Target, ribonuclease H from Bdellovibrionales: MKVLKAGSMLLPFLKSFFNRISAFFASQDAIEIYTDGSEKNGRGSWAYVIVKNGQVVHEASGKERKVTSTQMEMRAAIEALQSLSEPTSLKLFSDSRILIDTMTLWRNDWKQNSWLKPSGVAIPNIGLIQSLDCLDEKHRIEWAWVKAHAGISFNERCDELCRIARESLG

Starting antibody Fv: VH: EVQLVESGGGLVQPGGSLRLSCAASGFTVSDYLIHWVRQAPGKGLEWVARILSSRDYINYADSVKGRFTISADTSKNTAYLQMNSLRAEDTAVYYCARKKQPYVQLGLAYWGQGTLVTVSS VL: DIQMTQSPSSLSASVGDRVTITCRASQDIRFRLAWYQQKPGKAPKLLIYSADTLESGVPSRFSGSGSGTDFTLTISSLQPEDFATYYCQQYYSNVLTFGQGTKVEIK

The predicted pose of the binder on its target:
Amino acid sequence: MKVLKAGSMLLPFLKSFFNRISAFFASQDAIEIYTDGSEKNGRGSWAYVIVKNGQVVHEASGKERKVTSTQMEMRAAIEALQSLSEPTSLKLFSDSRILIDTMTLWRNDWKQNSWLKPSGVAIPNIGLIQSLDCLDEKHRIEWAWVKAHAGISFNERCDELCRIARESLG
Amino acid sequence: EVQLVESGGGLVQPGGSLRLSCAASGFTVSDYLIHWVRQAPGKGLEWVARILSSRDYINYADSVKGRFTISADTSKNTAYLQMNSLRAEDTAVYYCARKKQPYVQLGLAYWGQGTLVTVSS
Amino acid sequence: DIQMTQSPSSLSASVGDRVTITCRASQDIRFRLAWYQQKPGKAPKLLIYSADTLESGVPSRFSGSGSGTDFTLTISSLQPEDFATYYCQQYYSNVLTFGQGTKVEIK
Repeated sequence: MKVLKAGSMLLPFLKSFFNRISAFFASQDAIEIYTDGSEKNGRGSWAYVIVKNGQVVHEASGKERKVTSTQMEMRAAIEALQSLSEPTSLKLFSDSRILIDTMTLWRNDWKQNSWLKPSGVAIPNIGLIQSLDCLDEKHRIEWAWVKAHAGISFNERCDELCRIARESLG
Repeated sequence: EVQLVESGGGLVQPGGSLRLSCAASGFTVSDYLIHWVRQAPGKGLEWVARILSSRDYINYADSVKGRFTISADTSKNTAYLQMNSLRAEDTAVYYCARKKQPYVQLGLAYWGQGTLVTVSS
Repeated sequence: DIQMTQSPSSLSASVGDRVTITCRASQDIRFRLAWYQQKPGKAPKLLIYSADTLESGVPSRFSGSGSGTDFTLTISSLQPEDFATYYCQQYYSNVLTFGQGTKVEIK
């Protein structure tokens, strides 16, 4: 149903409508990204789904051999964020506790320690983590964990895409 | 309903010890970063420590490091702040707080009522 | 540690006034900044996180802006319930710090 503009004699109503426009634009700019990665017997896959205002506007997947599931979880986030053509405000969901803990807790400690763990031990997957750090500087990202298989349809779509991509590896 | 309730405050002499409790309900304490924040009488807020007990991840403010120990007991759904070698400047209302969601970098949305610690001879 | 400096330390205002409070970080904290309101005898209440995002249930007369080192909290039309002390807080570092506070008093 189209909203028709009222006549000029309803200025107080139009002013209230314009105040709601600010909230409406924030809602329309709400971007969510769901990511997933998996690995089975050396066959890895990653997937993401970009959701705008509750609707899927883009999805993608990929596959790679000789990788870990953690590497695929990180790759999914990298691919999703790199697909954005402009700096974007978004919420990114992953069921990987390692990815979320890395981006929300651990990497700040590591950056302050020349990209080493407090013990001085090297950080696994540092190249992927540094790529994520650069993408986090470019975009305004709220990193969020979701429980796997908890009935979240967009996360389940990522699982499906991952399975199809992984199984296409011979 | 998310709720945090502090207890264990009281009057203690300099050099003494107290253990504060933050009893949680409506959520599992080990799933969240639990923070302690204090406020001296007539003064501003000062962050003290935080714990994510499911990961044994702990941070302290420099002003309390070595004297205070934060911990949690999942079976009692309670976080603790063990305060040793107390000084007059530790006199404050102590709040426990947590974020709105687990694993998300947001401000502290849930706070307890606070418990008063007075360090005086 | 990242030092957070608020300005002013206090201000007097009337109902309906536009009130602006600033917060400066000693280093770049990007958008990892929260604002809190505290009334006497009460725990702080989260108003804004991520520099400009309103917490659920907070009136739209509150707004935040800024990034990097300079941040602003604005109350567009002060209400009687808004007389309180306001704090900024960075959560960019794993050692969190608050500003010293700004007391907003009735004129």

The site spans a helical stretch of the target, R97 to D109, and a neighbouring segment that runs from helical D136 and E137 into a strand, R140 to W145. Antibody residues are marked heavy or light and numbered sequentially along each chain; unmarked residues are the target's. All structures and all effects on binding are computed, not measured. Each variant is made from, and compared with, the best so far, called the working design.

## Heavy R55Q + light F31Y

Heavy R55 forms a salt bridge with D101 and lies against W106, near the like charge of R97, while light F31 rests on R140. What do glutamine and tyrosine do there?

The variant ranks lower and is dropped. Light Y31 adds a hydrogen bond to the I141 backbone, but heavy Q55 loses the salt bridge and only grazes W106. The contacts do not show which edit is responsible.

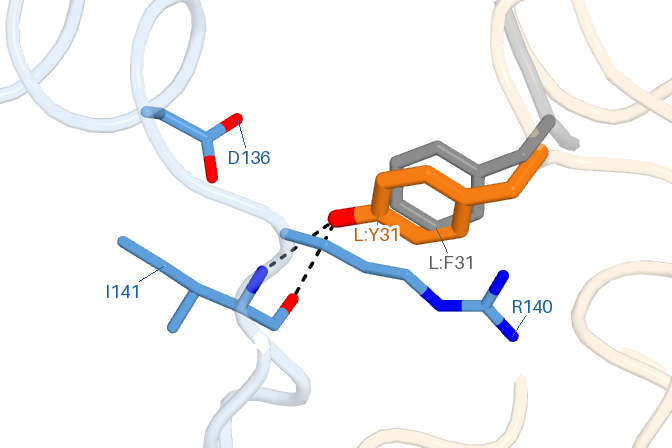
Light F31Y, with the old side chain gray, the new one orange, and target D136, R140 and I141 blue. Each close-up shows one of several predicted models, with close polar atoms joined by dashes; only those that persist from model to model count as bonds in the text.

## Heavy L33I + heavy L52W

Heavy L33 sits against L105, which heavy L52 only brushes. How do isoleucine and tryptophan fare around this hydrophobic residue?

Predicted binding is sharply reduced, so both leucines stay. No reliable arrangement of the complex emerges. Tryptophan's bulk or isoleucine's branching near the backbone may crowd L105.

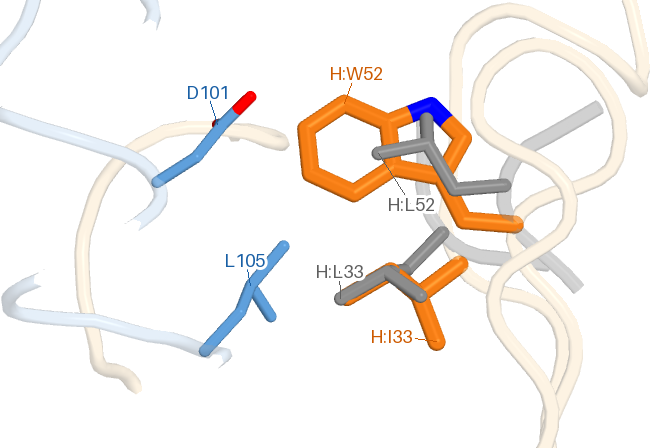
Heavy L33I + heavy L52W beside target D101 and L105.

## Heavy L52Y + heavy V104S

What if heavy L52, at the edge of L105, becomes tyrosine while heavy V104, which leans on A144, becomes serine?

This variant comes out ahead in the prediction and becomes the working design. Heavy Y52 lies against D101 and L105, heavy S104 skims W143, and heavy P102 now meets W145. The ring plausibly fills space that leucine leaves open, though the serine may also help by letting its loop settle.

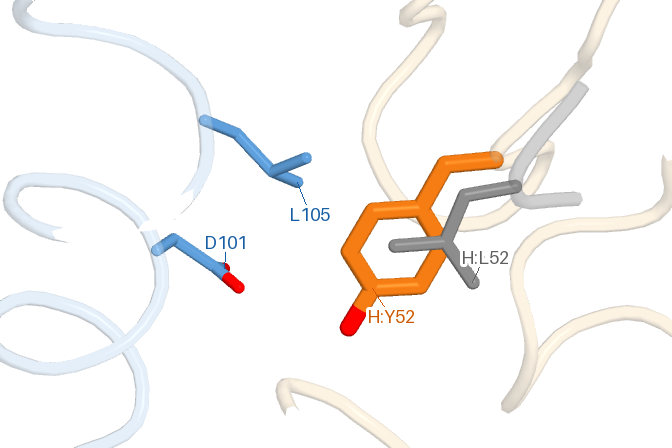
Heavy L52Y with target D101 and L105.

## Heavy Y103H + light Y92V

Heavy Y103 hydrogen-bonds to R97 and nestles among R97, I100 and W145; light Y92 bonds to N108 through its backbone. Do smaller side chains make a difference?

Predicted binding is essentially unchanged, and the variant is not kept. Heavy H103 makes only glancing contacts, while light V92 retains the bond to N108, presumably because a backbone bond needs no particular side chain.

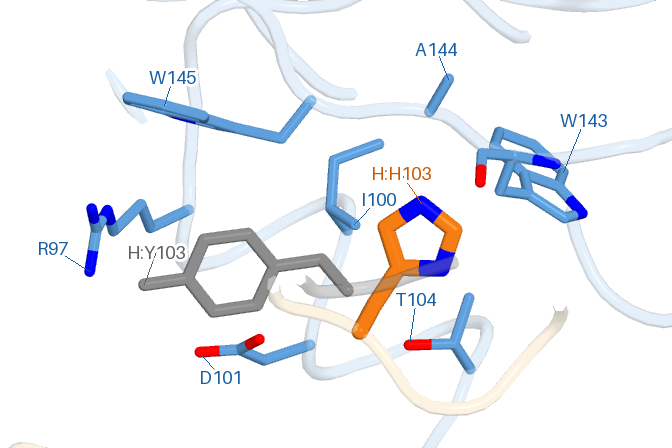
Heavy Y103H among target R97, I100, T104, W143 and W145.

## Heavy L33W + light D52W

What happens when tryptophan replaces both heavy L33, which touches L105, and light D52, the salt-bridge partner of R140?

The variant ranks far lower and is discarded, with no dependable bound structure. Losing the charge that complements R140 is a plausible cause, as is forcing a large ring into either position.

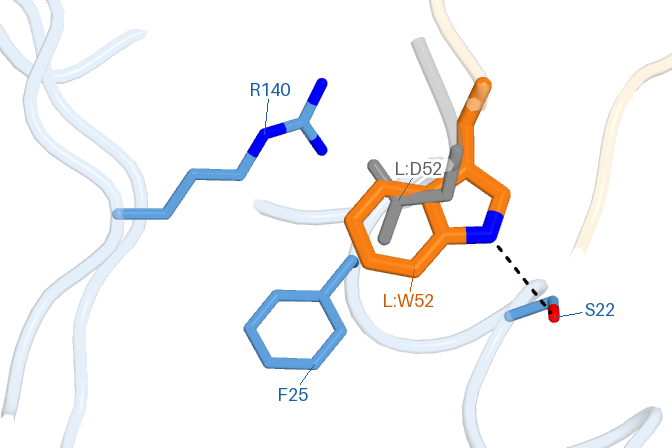
Light D52W with target S22, F25 and R140.

## Heavy R55S + heavy Y103H

Heavy R55 still pairs with D101 close to R97, and heavy Y103 contacts R97, I100 and W145. How does the histidine fare alongside a serine?

The modelled interaction gets stronger, and both edits join the working design. Heavy H103 stays against all three neighbours, heavy S55 just reaches W106, and heavy Y52 gains a hydrogen bond to R97. Light R32 also no longer sits near R107. Less repulsion between positive charges may outweigh the lost salt bridge, but neither edit is tested alone.

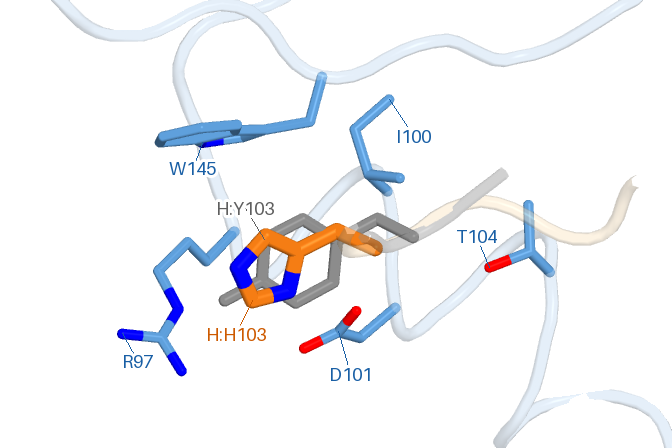
Heavy Y103H beside target R97, I100 and W145.

## Heavy N59G + light N94G

Heavy N59 grazes D109, and light N94 hydrogen-bonds to D109 and the L105 backbone. What follows from removing both side chains?

Predicted binding is reduced, so the asparagines remain. Heavy G59 has no lasting contact, and light G94 offers only a backbone bond to D109. Glycine probably costs polar contacts and loosens the loops, despite new bonds elsewhere.

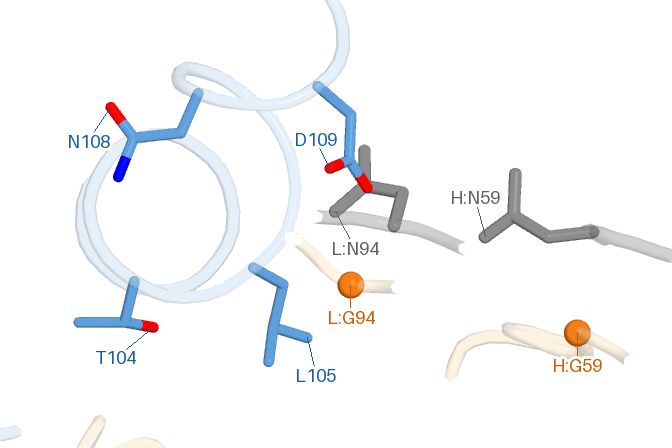
Heavy N59G + light N94G near target L105, N108 and D109.

## Heavy Y57F + light S50E

Heavy Y57 covers L105, W106 and D109 and hydrogen-bonds to the last, while light S50 has a backbone bond to R140. What comes of removing the tyrosine's hydroxyl and swapping serine for glutamate?

The pair comes out behind in the prediction and is set aside. Heavy F57 keeps L105 and W106 but loses D109; light E50 keeps the backbone bond without gaining a salt bridge. The missing hydroxyl is a likely cost, though the glutamate may contribute.

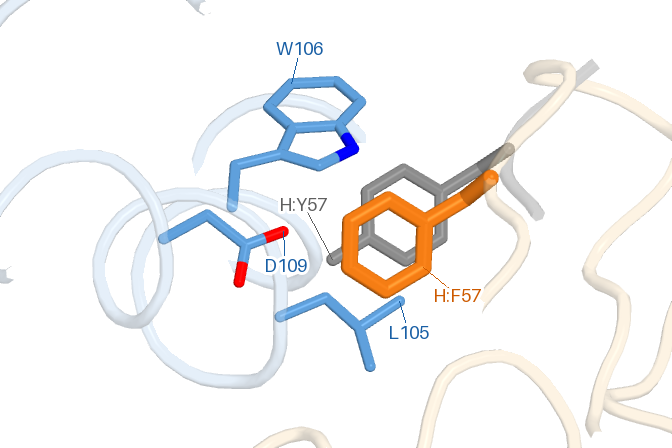
Heavy Y57F with target L105, W106 and D109.

## Heavy L106V + light F31Y

Heavy L106 hardly reaches E142, and light F31 lies on R140. Does shortening the first while adding a hydroxyl to the second matter?

The modelled interaction gets weaker, and the working design stands. Heavy V106 still brushes E142, and light Y31 again bonds to the I141 backbone. These contacts do not explain the drop, although both variants carrying this tyrosine rank lower, which casts suspicion on it.

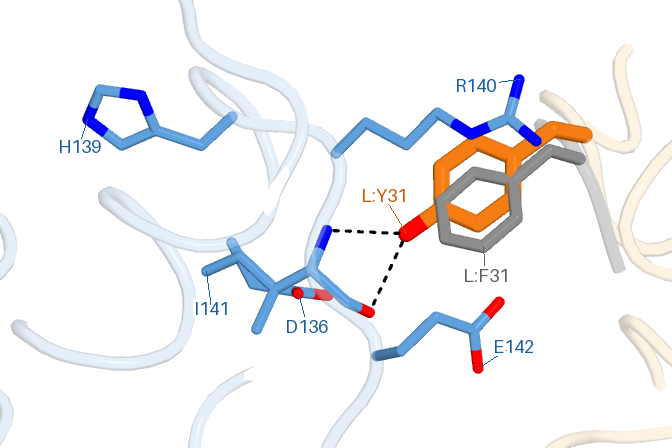
Light F31Y near target R140, I141 and E142.

## Light S50R + light D52T

Both positions engage R140, light S50 by a backbone bond and light D52 by a salt bridge. How does the site receive arginine and threonine?

The variant falls far behind in the prediction and is rejected. There is no trustworthy placement to inspect, but removing a negative charge and adding a positive one beside R140 would be expected to turn attraction into repulsion.

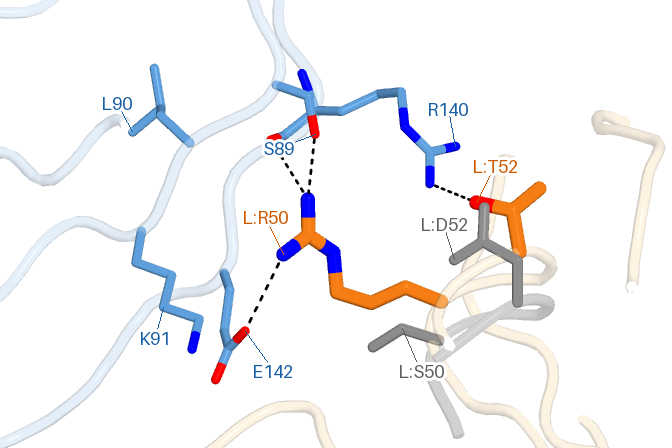
Light S50R + light D52T near target K91, R140 and E142.

## Light R30K + light F31L

Light R30 forms a salt bridge with D136, bonds to the backbones of D136 and H139, and rests on E137; light F31 covers R140. What is the effect of two chemically conservative swaps?

Predicted binding is greatly reduced, and neither is kept. Light K30 pairs with E137 instead, loses the backbone bonds and sits near the positive R140. Light L31 still touches R140, but light S50 loses its bond there. Lysine's single amine probably cannot reproduce the bonding of arginine's broad guanidinium group.

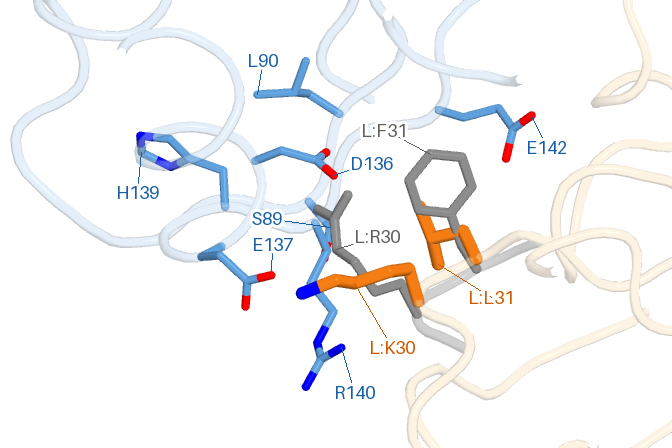
Light R30K + light F31L near target D136, E137, H139 and R140, with the old binder laid onto the new pose.

## Heavy H103W + light F31E

Heavy H103 fits among R97, I100 and W145, and light F31 lies along R140. What about a larger ring at the first and an acid at the second?

This variant ranks far lower and is abandoned, with no convincing complex. Tryptophan may overfill its space, and glutamate, though opposite in charge to R140, lacks a flat face to lay against it.

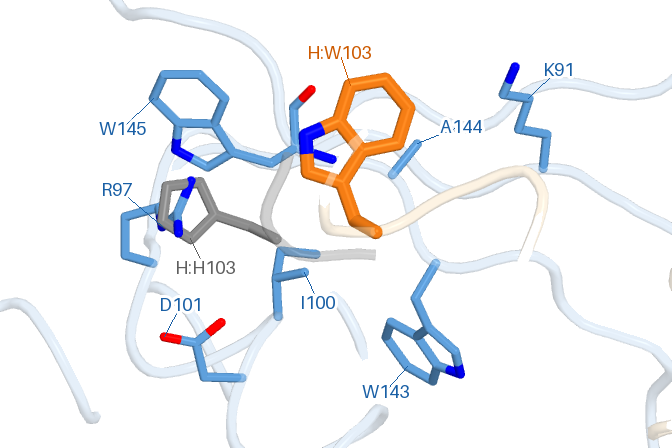
Heavy H103W among target R97, I100, W143 and W145.

## Light R30K + light N94Y

Light R30 holds D136, E137 and H139, while light N94 bonds to L105 and D109. How does the lysine do when paired with a tyrosine?

The modelled interaction gets much weaker, so the working design is retained. Light K30 again shifts to E137. Light Y94 presses on D109 without hydrogen bonding, and heavy Y57 loses its own bond to D109. Disruption of both polar networks is the likely reason.

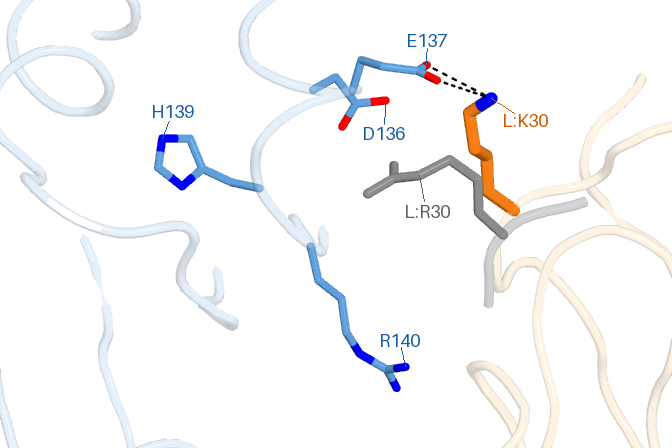
Light R30K with target D136, E137, H139 and R140.

## Heavy L33N + heavy K99P

Heavy L33 touches L105, whereas heavy K99 has no persistent target contact. What do asparagine and proline bring?

Predicted binding is improved, and both edits enter the working design. Heavy N33 only skims L105 and heavy P99 stays off the target, but heavy Y52 now hydrogen-bonds to D101 and heavy S55 to W106. Light R30 loses its D136 salt bridge, and light Y92 its N108 bond. The benefit seems indirect, perhaps from reshaped heavy loops, and cannot be assigned to either edit.

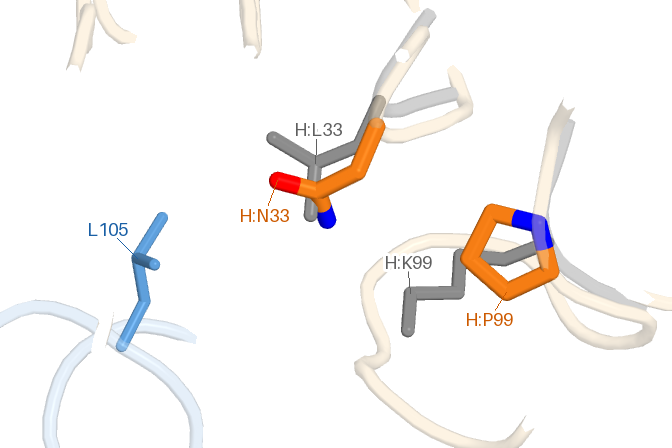
Heavy L33N + heavy K99P with target L105.

## Heavy Q101N + heavy Q105V

Heavy Q101 brushes K91, E142 and A144, and heavy Q105 hydrogen-bonds to the T104 backbone. What if both are shortened?

The variant ranks about level and is not adopted. Heavy N101 loses regular contact, and heavy V105 trades the hydrogen bond for packing against T104. Light R30 regains its salt bridge while heavy N59 loses a bond to D109, so gains and losses may cancel.

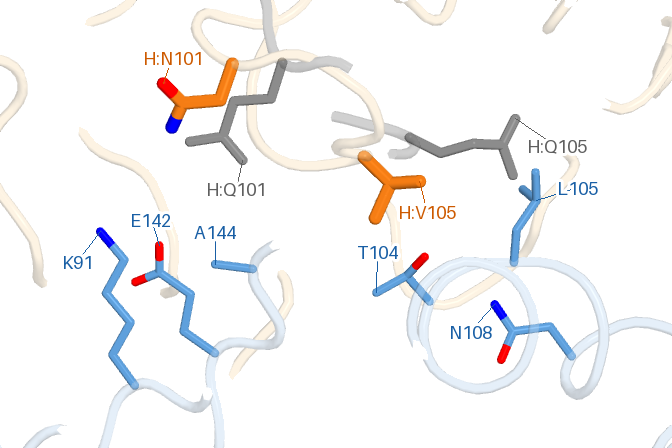
Heavy Q101N + heavy Q105V near target K91, T104, E142 and A144.

## Heavy S55N + heavy S104N

Heavy S55 touches and hydrogen-bonds to W106, while heavy S104 grazes T104 and W143. Where do two asparagines leave the design?

Predicted binding is about the same, and the serines stay. Heavy N55 remains against W106 but bonds to D101 instead, and heavy N104 bonds to the W143 backbone. The new bonds may merely repay the cost of shedding water.

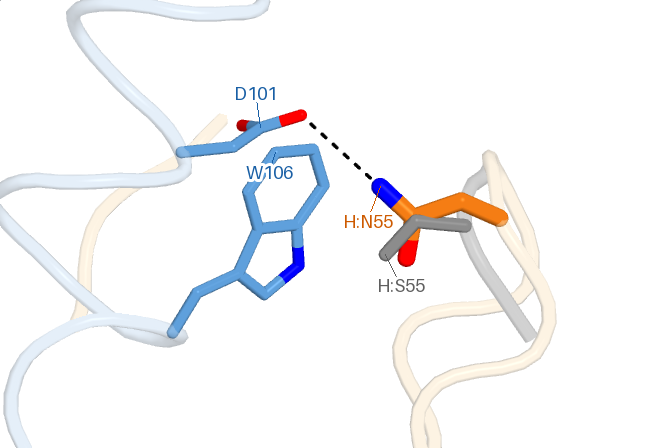
Heavy S55N with target D101 and W106.

## The resulting design

The best design overall carries heavy L33N + L52Y + R55S + K99P + Y103H + V104S with the light chain unchanged. It ranks far higher than the start, and its interface is predicted with confidence.

Its sequence: VH: EVQLVESGGGLVQPGGSLRLSCAASGFTVSDYNIHWVRQAPGKGLEWVARIYSSSDYINYADSVKGRFTISADTSKNTAYLQMNSLRAEDTAVYYCARPKQPHSQLGLAYWGQGTLVTVSS VL: DIQMTQSPSSLSASVGDRVTITCRASQDIRFRLAWYQQKPGKAPKLLIYSADTLESGVPSRFSGSGSGTDFTLTISSLQPEDFATYYCQQYYSNVLTFGQGTKVEIK

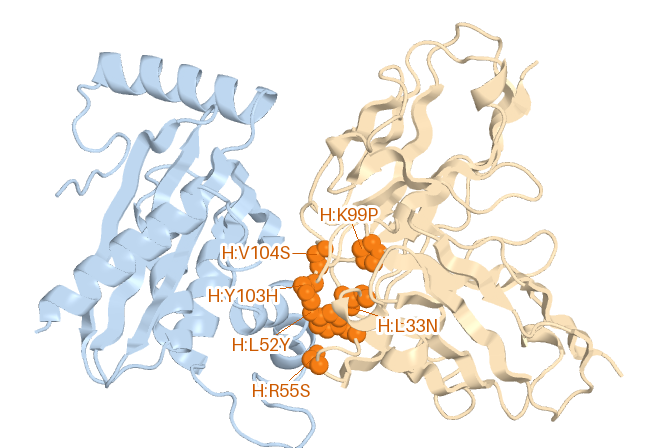
The final complex, with the target pale blue, the binder pale orange and side chains that differ from the start as orange spheres.

## What does this target want from a binder?

Along the helical stretch, the predictions favor side chains that both pack and hydrogen-bond. Heavy Y52 and heavy Y57 cover L105 while bonding to R97, D101 and D109 between them, and heavy H103 lies against R97 and W145. Heavy N59 and light N94 supply amides for D109. Small, neutral polar residues suit heavy 55 and 104, and heavy N33 with heavy P99 appears to help indirectly.

Around D136 to R140, they favor arginine at light 30 for its bonds to the target backbone, phenylalanine at light 31 against R140, and aspartate at light 52 to complement that charge.

Because the edits come in pairs, individual blame is uncertain. The predictions nonetheless argue against tryptophan at heavy 33, 52 or 103 or light 52, lysine at light 30, added positive charge near R140, and removal of the groups that bond to D109.